Mutations in a nanobody designed against a TIGR04540 family protein

The binder covers a largely helical surface of a TIGR04540 family protein from Bacillales, in which aromatic and aliphatic side chains lie among arginines and glutamates, with a short loop alongside. The binder is a nanobody (VHH) of 121 residues, and the target sequence may represent one domain of its protein. All structures and effects on binding described here are computed estimates, presumably reasonable ones, and none has been measured.

Target sequence: MQVKMFYRTQREVGIIINQIVDAYWDEEICEKGLINQITRLYTNNKDRIYKGNEFTTVLKQQCGKRRLEVVERIINMQQTKQSIHK

Starting nanobody sequence: EVQLVESGGGLVQPGGSLRLSCAASGSLFSISDQAWYRQAPGKGRELVAGIDYRGSTNYADSVKGRFTISRDNAKNTLYLQMNSLRPEDTAVYYCAFSLGGGLFGGGLAYWGQGTLVTVSS

Residues are numbered sequentially along each chain, without an antibody numbering scheme. In the starting model, Val2 of the nanobody framework and Ser27 and Leu28 of CDR1 meet target Glu31. Target Arg73 is surrounded by Ile31 and Asp33 of CDR1, Tyr53 of CDR2 and Leu99 of CDR3, and CDR3 also reaches target Trp25, Arg66 and Val70. Each variant is made from the running best, initially this design, and compared with it. All mutations are in the binder.

1. In the Asp33Trp/Gly100Arg variant, predicted recognition of the target is far poorer than in the running best. No reliable bound arrangement emerges. Before mutation, binder Asp33 forms a salt bridge with target Arg73, and the Gly100 backbone hydrogen-bonds to target Arg66. Tryptophan removes the negative charge, and arginine brings a positive one near Arg66. Either could be harmful, and both are discarded.

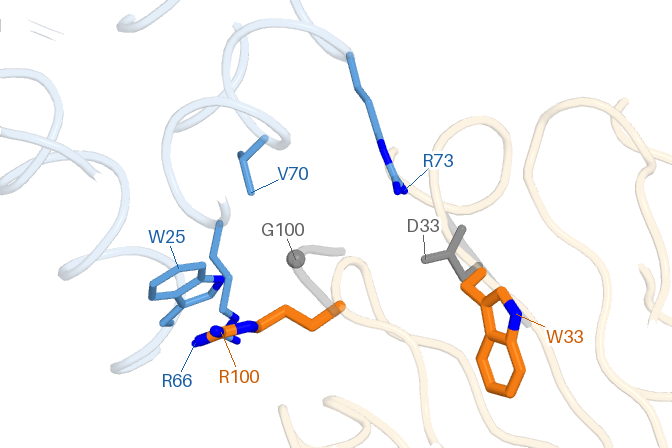
Gly100Arg and Asp33Trp laid onto the earlier design's pose near target Trp25, Arg66, Val70 and Arg73, with old side chains gray, new ones orange and target residues blue. Each close-up shows one of several predicted models, with close polar atoms joined by dashes; the text counts only contacts that most of the models share.

2. The takeaway for Tyr53Trp/Phe97Arg/Leu108Trp is that predicted binding holds about steady. Binder Trp53 rests against target Arg73 as the tyrosine did, and Arg97 turns a glancing contact with target Glu31 into a salt bridge. Trp108, however, only grazes target Trp25 and Glu27, whereas leucine sat against Trp25. Binder Ser98 and Leu99 gain contact with target Tyr24, while Ser27 loses its hydrogen bonds to Glu31 and Ile31 leaves target Ile74. Gains and losses appear to cancel, and the starting design is retained.

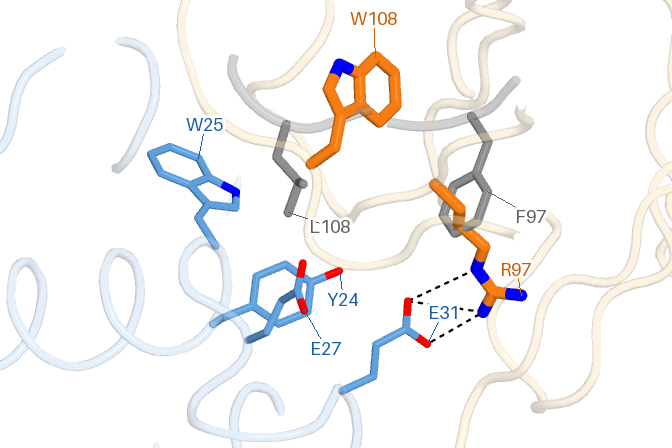
Leu108Trp and Phe97Arg with target Tyr24, Trp25, Glu27 and Glu31.

3. The predicted consequence of Ser32Glu/Leu108Arg is strengthened binding. In CDR3, Arg108 hydrogen-bonds to the backbone of target Tyr24 and Ile29 and lies along Tyr24, Trp25 and Glu27. Arginine suits such a site because its aliphatic stem can cover aromatic rings while its tip donates hydrogen bonds to carbonyls. Binder Tyr110 gains a hydrogen bond to Tyr24, and Ser27 loses one to target Glu31. In CDR1, Glu32 sits close to the like charge of Glu31, so Arg108 is the likelier source of the gain, though it is not isolated here. This variant becomes the running best.

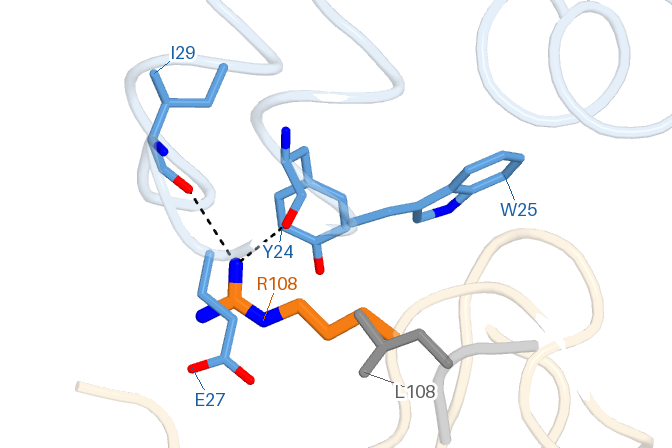
Leu108Arg with target Tyr24, Trp25, Glu27 and Ile29.

4. Within the binder, the Phe104Trp/Arg108Ser change decreases its predicted affinity for the target. CDR3 position 104 makes no consistent target contact with either ring. Ser108 still touches target Trp25 but loses the backbone hydrogen bonds and the contacts with Tyr24 and Glu27, presumably because it is too short. Binder Ser27 recovers its hydrogen bond to target Glu31, which evidently does not compensate. Neither mutation is kept.

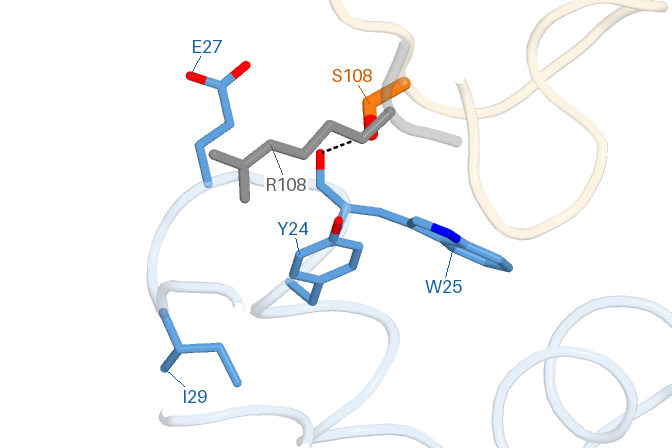
Arg108Ser with target Tyr24, Trp25, Glu27 and Ile29.

5. In the Leu28Glu variant, modelled recognition of the target is far poorer than in the running best. The nanobody can no longer be placed with confidence. Binder Leu28 in CDR1 had rested against target Glu31 and Ile35, and a carboxylate there would probably be repelled by the first and poorly solvated beside the second. As the only mutation, it accounts for the loss, and leucine stays.

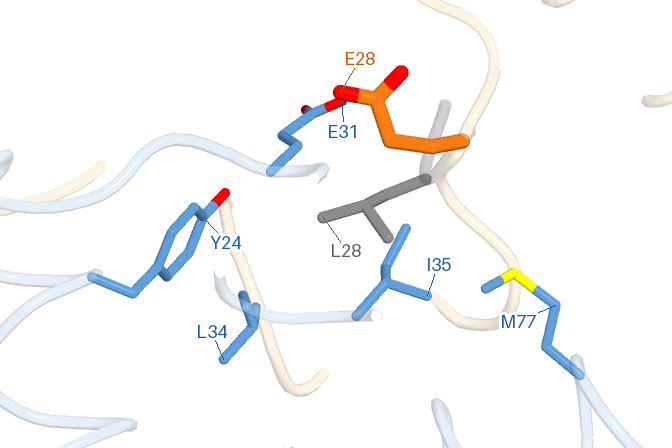
Leu28Glu laid onto the earlier design's pose near target Tyr24, Glu31, Leu34, Ile35 and Met77.

6. For Glu32Ala/Asp52Thr/Leu99Val, the takeaway is that predicted binding improves. Binder Ala32 removes the like charge beside target Glu31 and only brushes Arg73. Val99 keeps the backbone hydrogen bond to target Trp25 and the contact with Val70, but touches Tyr24 in place of Arg73. CDR2 position 52 has no stable target contact before or after, although nearby Arg54 gains a salt bridge with target Glu72. Binder Ile31 now reaches target Ile35, while Leu28 withdraws from Glu31 and Ile35, and Arg108 from Trp25. Relief of charge repulsion is a plausible contributor, but the three mutations cannot be credited separately. All are carried forward.

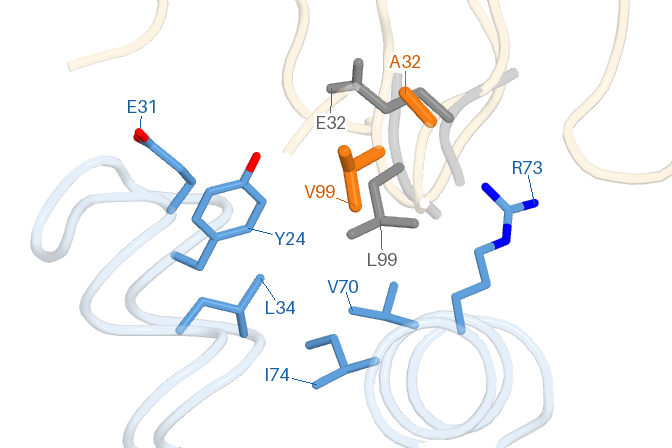
Leu99Val and Glu32Ala with target Tyr24, Glu31, Val70 and Arg73.

7. The computed consequence of Ile31Leu is weakened binding. Like isoleucine, binder Leu31 contacts target Ile35, Arg73, Ile74 and Met77 and hydrogen-bonds through its backbone to Arg73. Binder Arg108 even regains target Trp25, so the contacts do not explain the decline. The β-branched isoleucine may fit this mostly hydrophobic patch better or hold CDR1 more firmly, and it is retained.

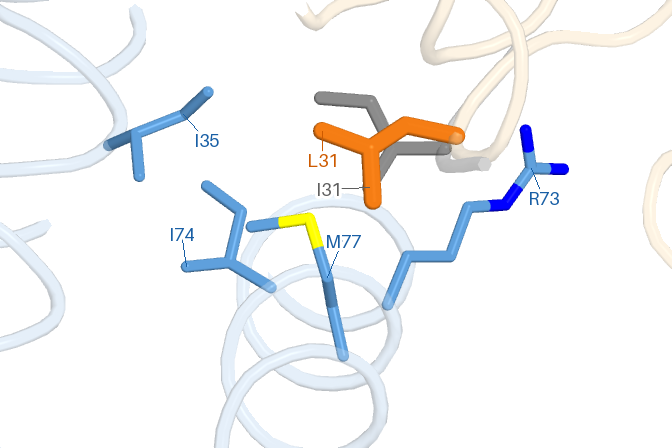
Ile31Leu with target Ile35, Arg73, Ile74 and Met77.

8. The Arg108Pro change sharply decreases the binder's predicted affinity for the target. Proline lies against target Tyr24 and Trp25 but cannot donate the hydrogen bonds that arginine made to the backbone of Tyr24 and Ile29. Binder Val99 also loses its contact with Tyr24 and its hydrogen bond to Trp25, suggesting that the rigid ring disturbs CDR3 more widely. In CDR1, Leu28 returns to target Glu31 and Ile35 as binder Ile31 leaves Ile35. Arg108 stays.

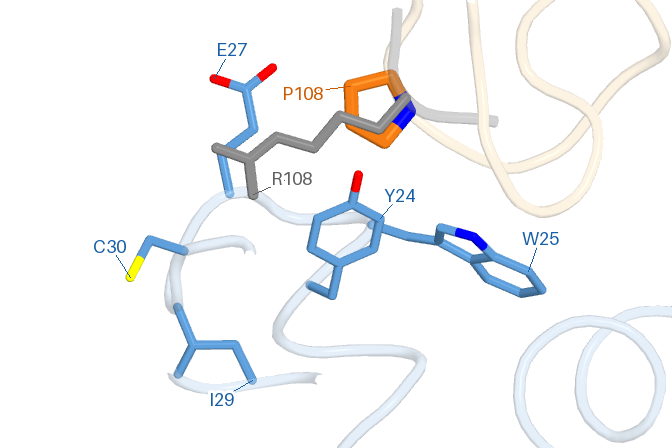
Arg108Pro with target Tyr24, Trp25, Glu27, Ile29 and Cys30.

9. In the Asp33Lys/Gly100Asp/Gly101Leu variant, recognition of the target is expected to be far poorer than in the running best. The model finds no dependable binding position. Lysine reverses the charge that paired with target Arg73, and the other mutations add side chains to two CDR3 glycines beside target Arg66. Asp100 could in principle attract that arginine, but any such benefit is not apparent in this combination. The running best is unchanged.

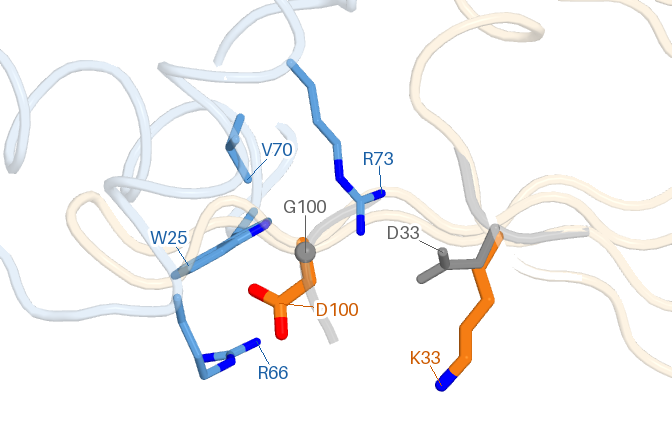
Gly100Asp and Asp33Lys laid onto the earlier design's pose near target Trp25, Arg66, Val70 and Arg73.

10. The takeaway for Gly107Glu is that predicted binding deteriorates greatly. Binder Gly107 only skims target Trp25 and Arg66, whereas the glutamate forms a salt bridge with Arg66. Meanwhile binder Val99 loses contact with target Tyr24, which seems too little to explain so large a decline. CDR3 may need the small size or backbone freedom of glycine here, and a new ion pair need not repay that cost. Glycine is kept.

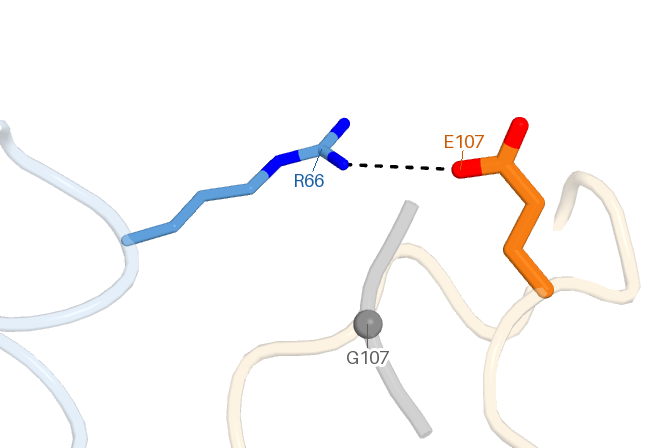
Gly107Glu beside target Arg66, with the old binder laid onto the new pose.

11. The modelled consequence of Ser30Arg/Gly101Ala/Arg108Leu is weakened binding. In CDR1, Arg30 remains peripheral, just reaching target Met77 and Thr80. Ala101 meets target Arg66 more closely than glycine did, but neighboring Gly100 loses its hydrogen bond to that residue. Leu108 preserves contact with target Tyr24 and Glu27 without arginine's hydrogen bonds, and binder Leu28 regains target Glu31. Lost polar contacts at either CDR3 site could explain the result, and the variant is set aside.

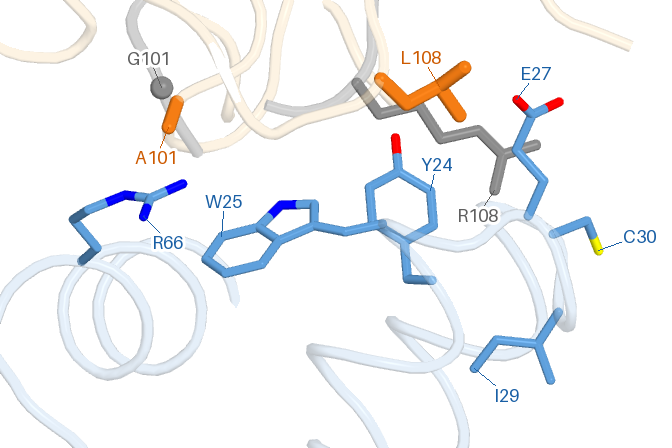
Arg108Leu and Gly101Ala with target Tyr24, Trp25, Glu27, Ile29 and Arg66.

12. Within the binder, the Ala32Arg/Tyr53Phe/Arg54Asp change greatly decreases its expected affinity for the target. No convincing complex is obtained. Asp54 replaces the salt-bridge partner of target Glu72 with a like charge, and Arg32 introduces a bulky cation near target Arg73. Phe53 keeps the ring that lay against Arg73 and looks the mildest of the three, although their effects cannot be separated. None is carried forward.

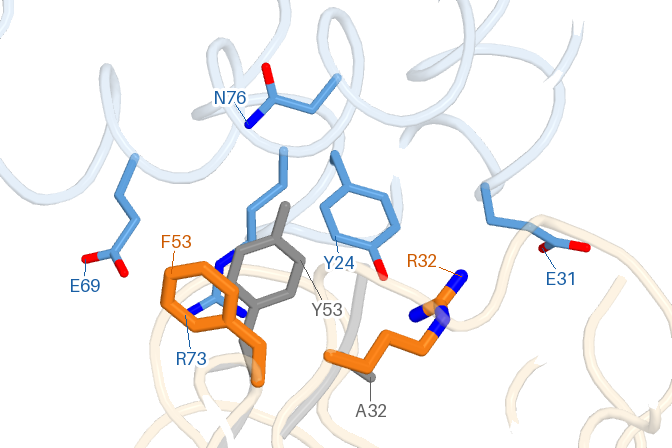
Tyr53Phe and Ala32Arg laid onto the earlier design's pose near target Tyr24, Glu31, Glu69, Arg73 and Asn76.

13. In the Leu28Thr/Tyr53Arg/Gly101Arg variant, computed recognition of the target is far poorer than in the running best. The bound orientation becomes uncertain. Binder Tyr53 had lain against target Arg73 and Gly101 had brushed target Arg66, so each new arginine risks repelling one on the target. Thr28 also makes a position that lightly touched target Tyr24 more polar. The running best stands.

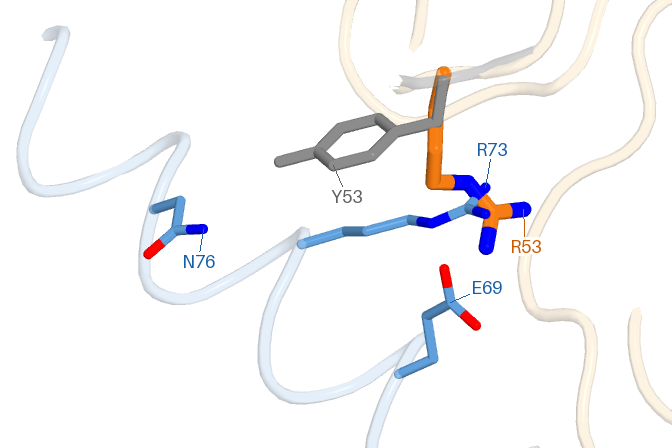
Tyr53Arg laid onto the earlier design's pose near target Glu69, Arg73 and Asn76.

14. For Asp33Ser, the takeaway is that predicted binding deteriorates severely. The nanobody again lacks a well-defined position on the target. Serine is small and polar, so crowding is an unlikely cause, which points to the lost salt bridge with target Arg73. This single mutation suggests that removing Asp33 could alone have accounted for variants 1 and 9. Aspartate is retained.

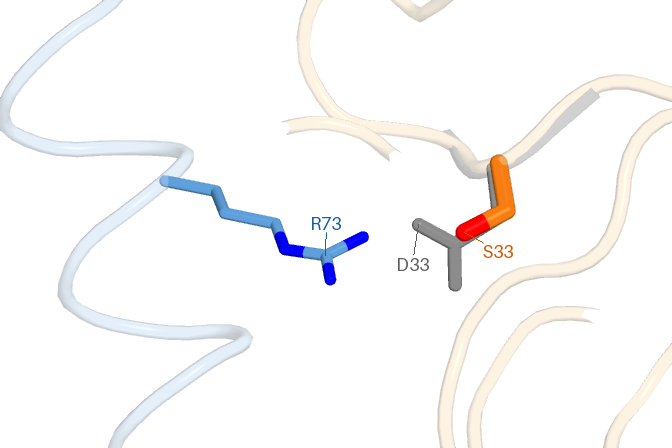
Asp33Ser laid onto the earlier design's pose beside target Arg73.

15. The predicted consequence of Leu28Ile is strengthened binding. Binder Leu28 only grazed target Tyr24, and isoleucine lightly touches both Tyr24 and Glu31. In CDR3, the Gly106 backbone gains a hydrogen bond to target Arg66. The local contacts explain little, but a branched nonpolar residue may settle CDR1 and slightly reseat the nanobody without the charge conflict inferred for Glu28. This variant becomes the running best.

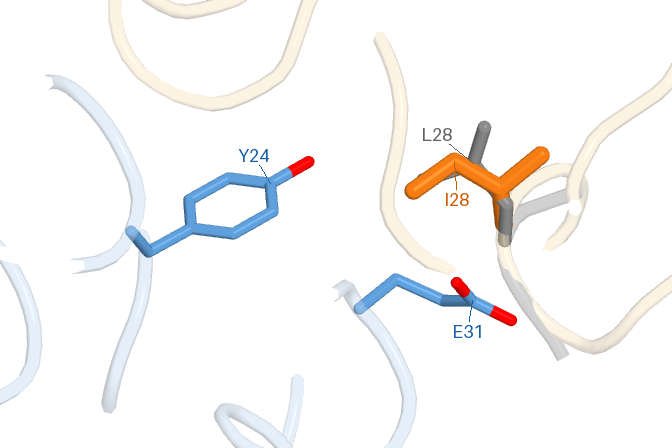
Leu28Ile with target Tyr24 and Glu31.

16. The Tyr53Lys/Gly100Thr change strongly decreases the binder's modelled affinity for the target. No trustworthy arrangement of the two chains results. Lysine exchanges the ring beside target Arg73 for a like charge, and threonine may restrict the CDR3 backbone where it hydrogen-bonds to target Arg66. Asp33 is intact here, so its salt bridge appears insufficient by itself. Both mutations are dropped.

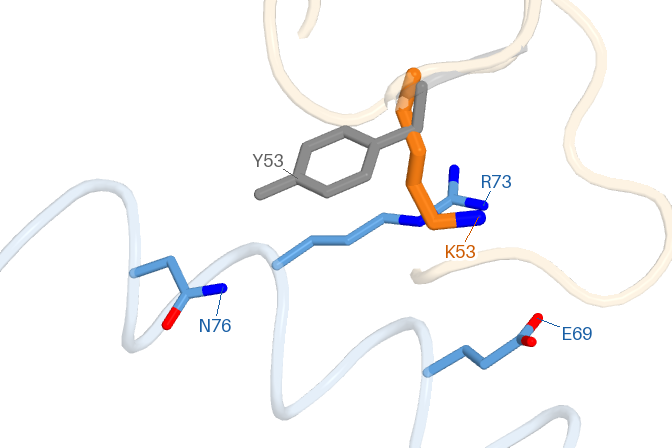
Tyr53Lys laid onto the earlier design's pose near target Glu69, Arg73 and Asn76.

17. In the Ala32Gln/Arg108Tyr variant, predicted recognition of the target is far poorer than in the running best. Tyr108 covers target Tyr24, Trp25 and Glu27 but lacks arginine's hydrogen bonds to the target backbone. Binder Gln32 and the Ile28 backbone hydrogen-bond to target Glu31, Ile28 reaches Met77, and Val99 gains a backbone hydrogen bond to Tyr24. Conversely, binder Val2, Ile31 and Gly100 lose their respective contacts with target Glu31, Ile74 and Arg66. The new interactions apparently do not replace the old, and the variant is not kept.

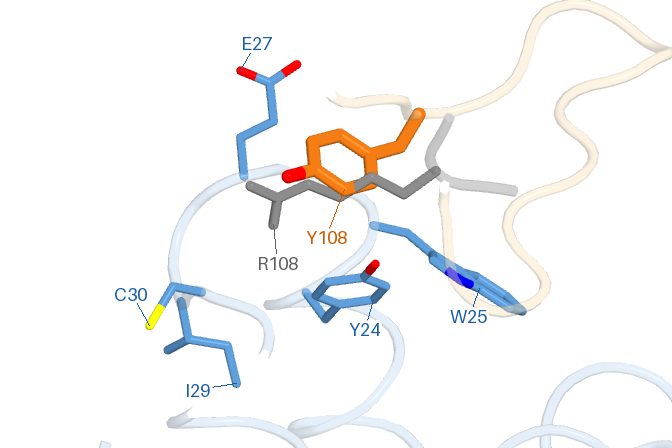
Arg108Tyr with target Tyr24, Trp25, Glu27, Ile29 and Cys30.

18. The takeaway for Ile31Leu/Asp33Ile/Gly107Asn is that predicted binding deteriorates greatly. The model cannot settle on a complex. Ile33 cannot form the salt bridge with target Arg73, Leu31 repeats a mutation that was unfavorable alone, and Asn107 replaces the glycine near target Trp25 and Arg66. All three may contribute, and none is adopted.

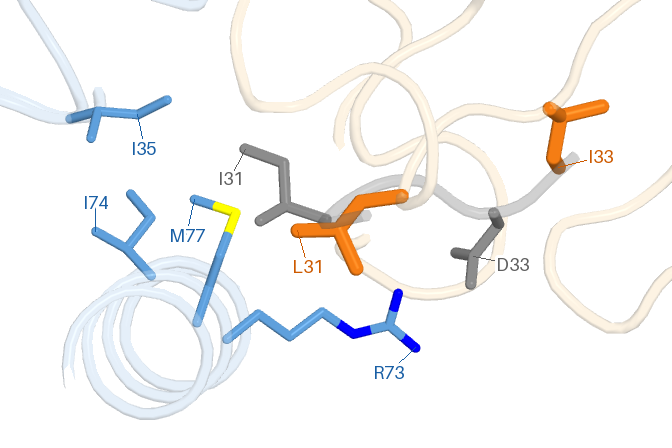
Ile31Leu and Asp33Ile with target Ile35, Arg73, Ile74 and Met77.

The best design overall is variant 15, which differs from the start by Leu28Ile/Ser32Ala/Asp52Thr/Leu99Val/Leu108Arg. It is predicted to bind far better than the starting nanobody, although confidence in its modelled interface is only moderate.

Final nanobody sequence: EVQLVESGGGLVQPGGSLRLSCAASGSIFSIADQAWYRQAPGKGRELVAGITYRGSTNYADSVKGRFTISRDNAKNTLYLQMNSLRPEDTAVYYCAFSVGGGLFGGGRAYWGQGTLVTVSS

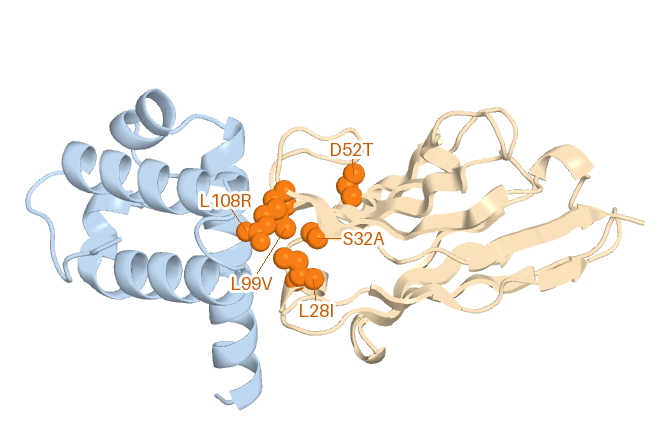
The whole final complex, with the target pale blue, the binder pale orange and side chains that differ from the start shown as orange spheres.

The predictions favor a binder that surrounds target Arg73 with an aspartate at position 33, an aromatic ring at 53 and an isoleucine at 31, which also covers target Ile35, Ile74 and Met77. At position 108 they favor arginine, which both lies across target Tyr24 and Trp25 and hydrogen-bonds to the backbone of Tyr24 and Ile29. Binder Val99 and Tyr110 add contacts with Tyr24, Arg54 pairs with target Glu72, and the backbones of Gly100 and Gly106 engage target Arg66. Near target Glu31, the preferred binder residues are nonpolar: isoleucine at 28 and, with less direct evidence, alanine at 32.

The clearest changes to avoid, on these predictions, are loss of Asp33, glutamate at 28 or 107, proline at 108 and leucine at 31. Added positive charge beside target Arg66 or Arg73 and replacement of binder Gly100 or Gly101 also appear unfavorable, although these occur only in combination with other mutations.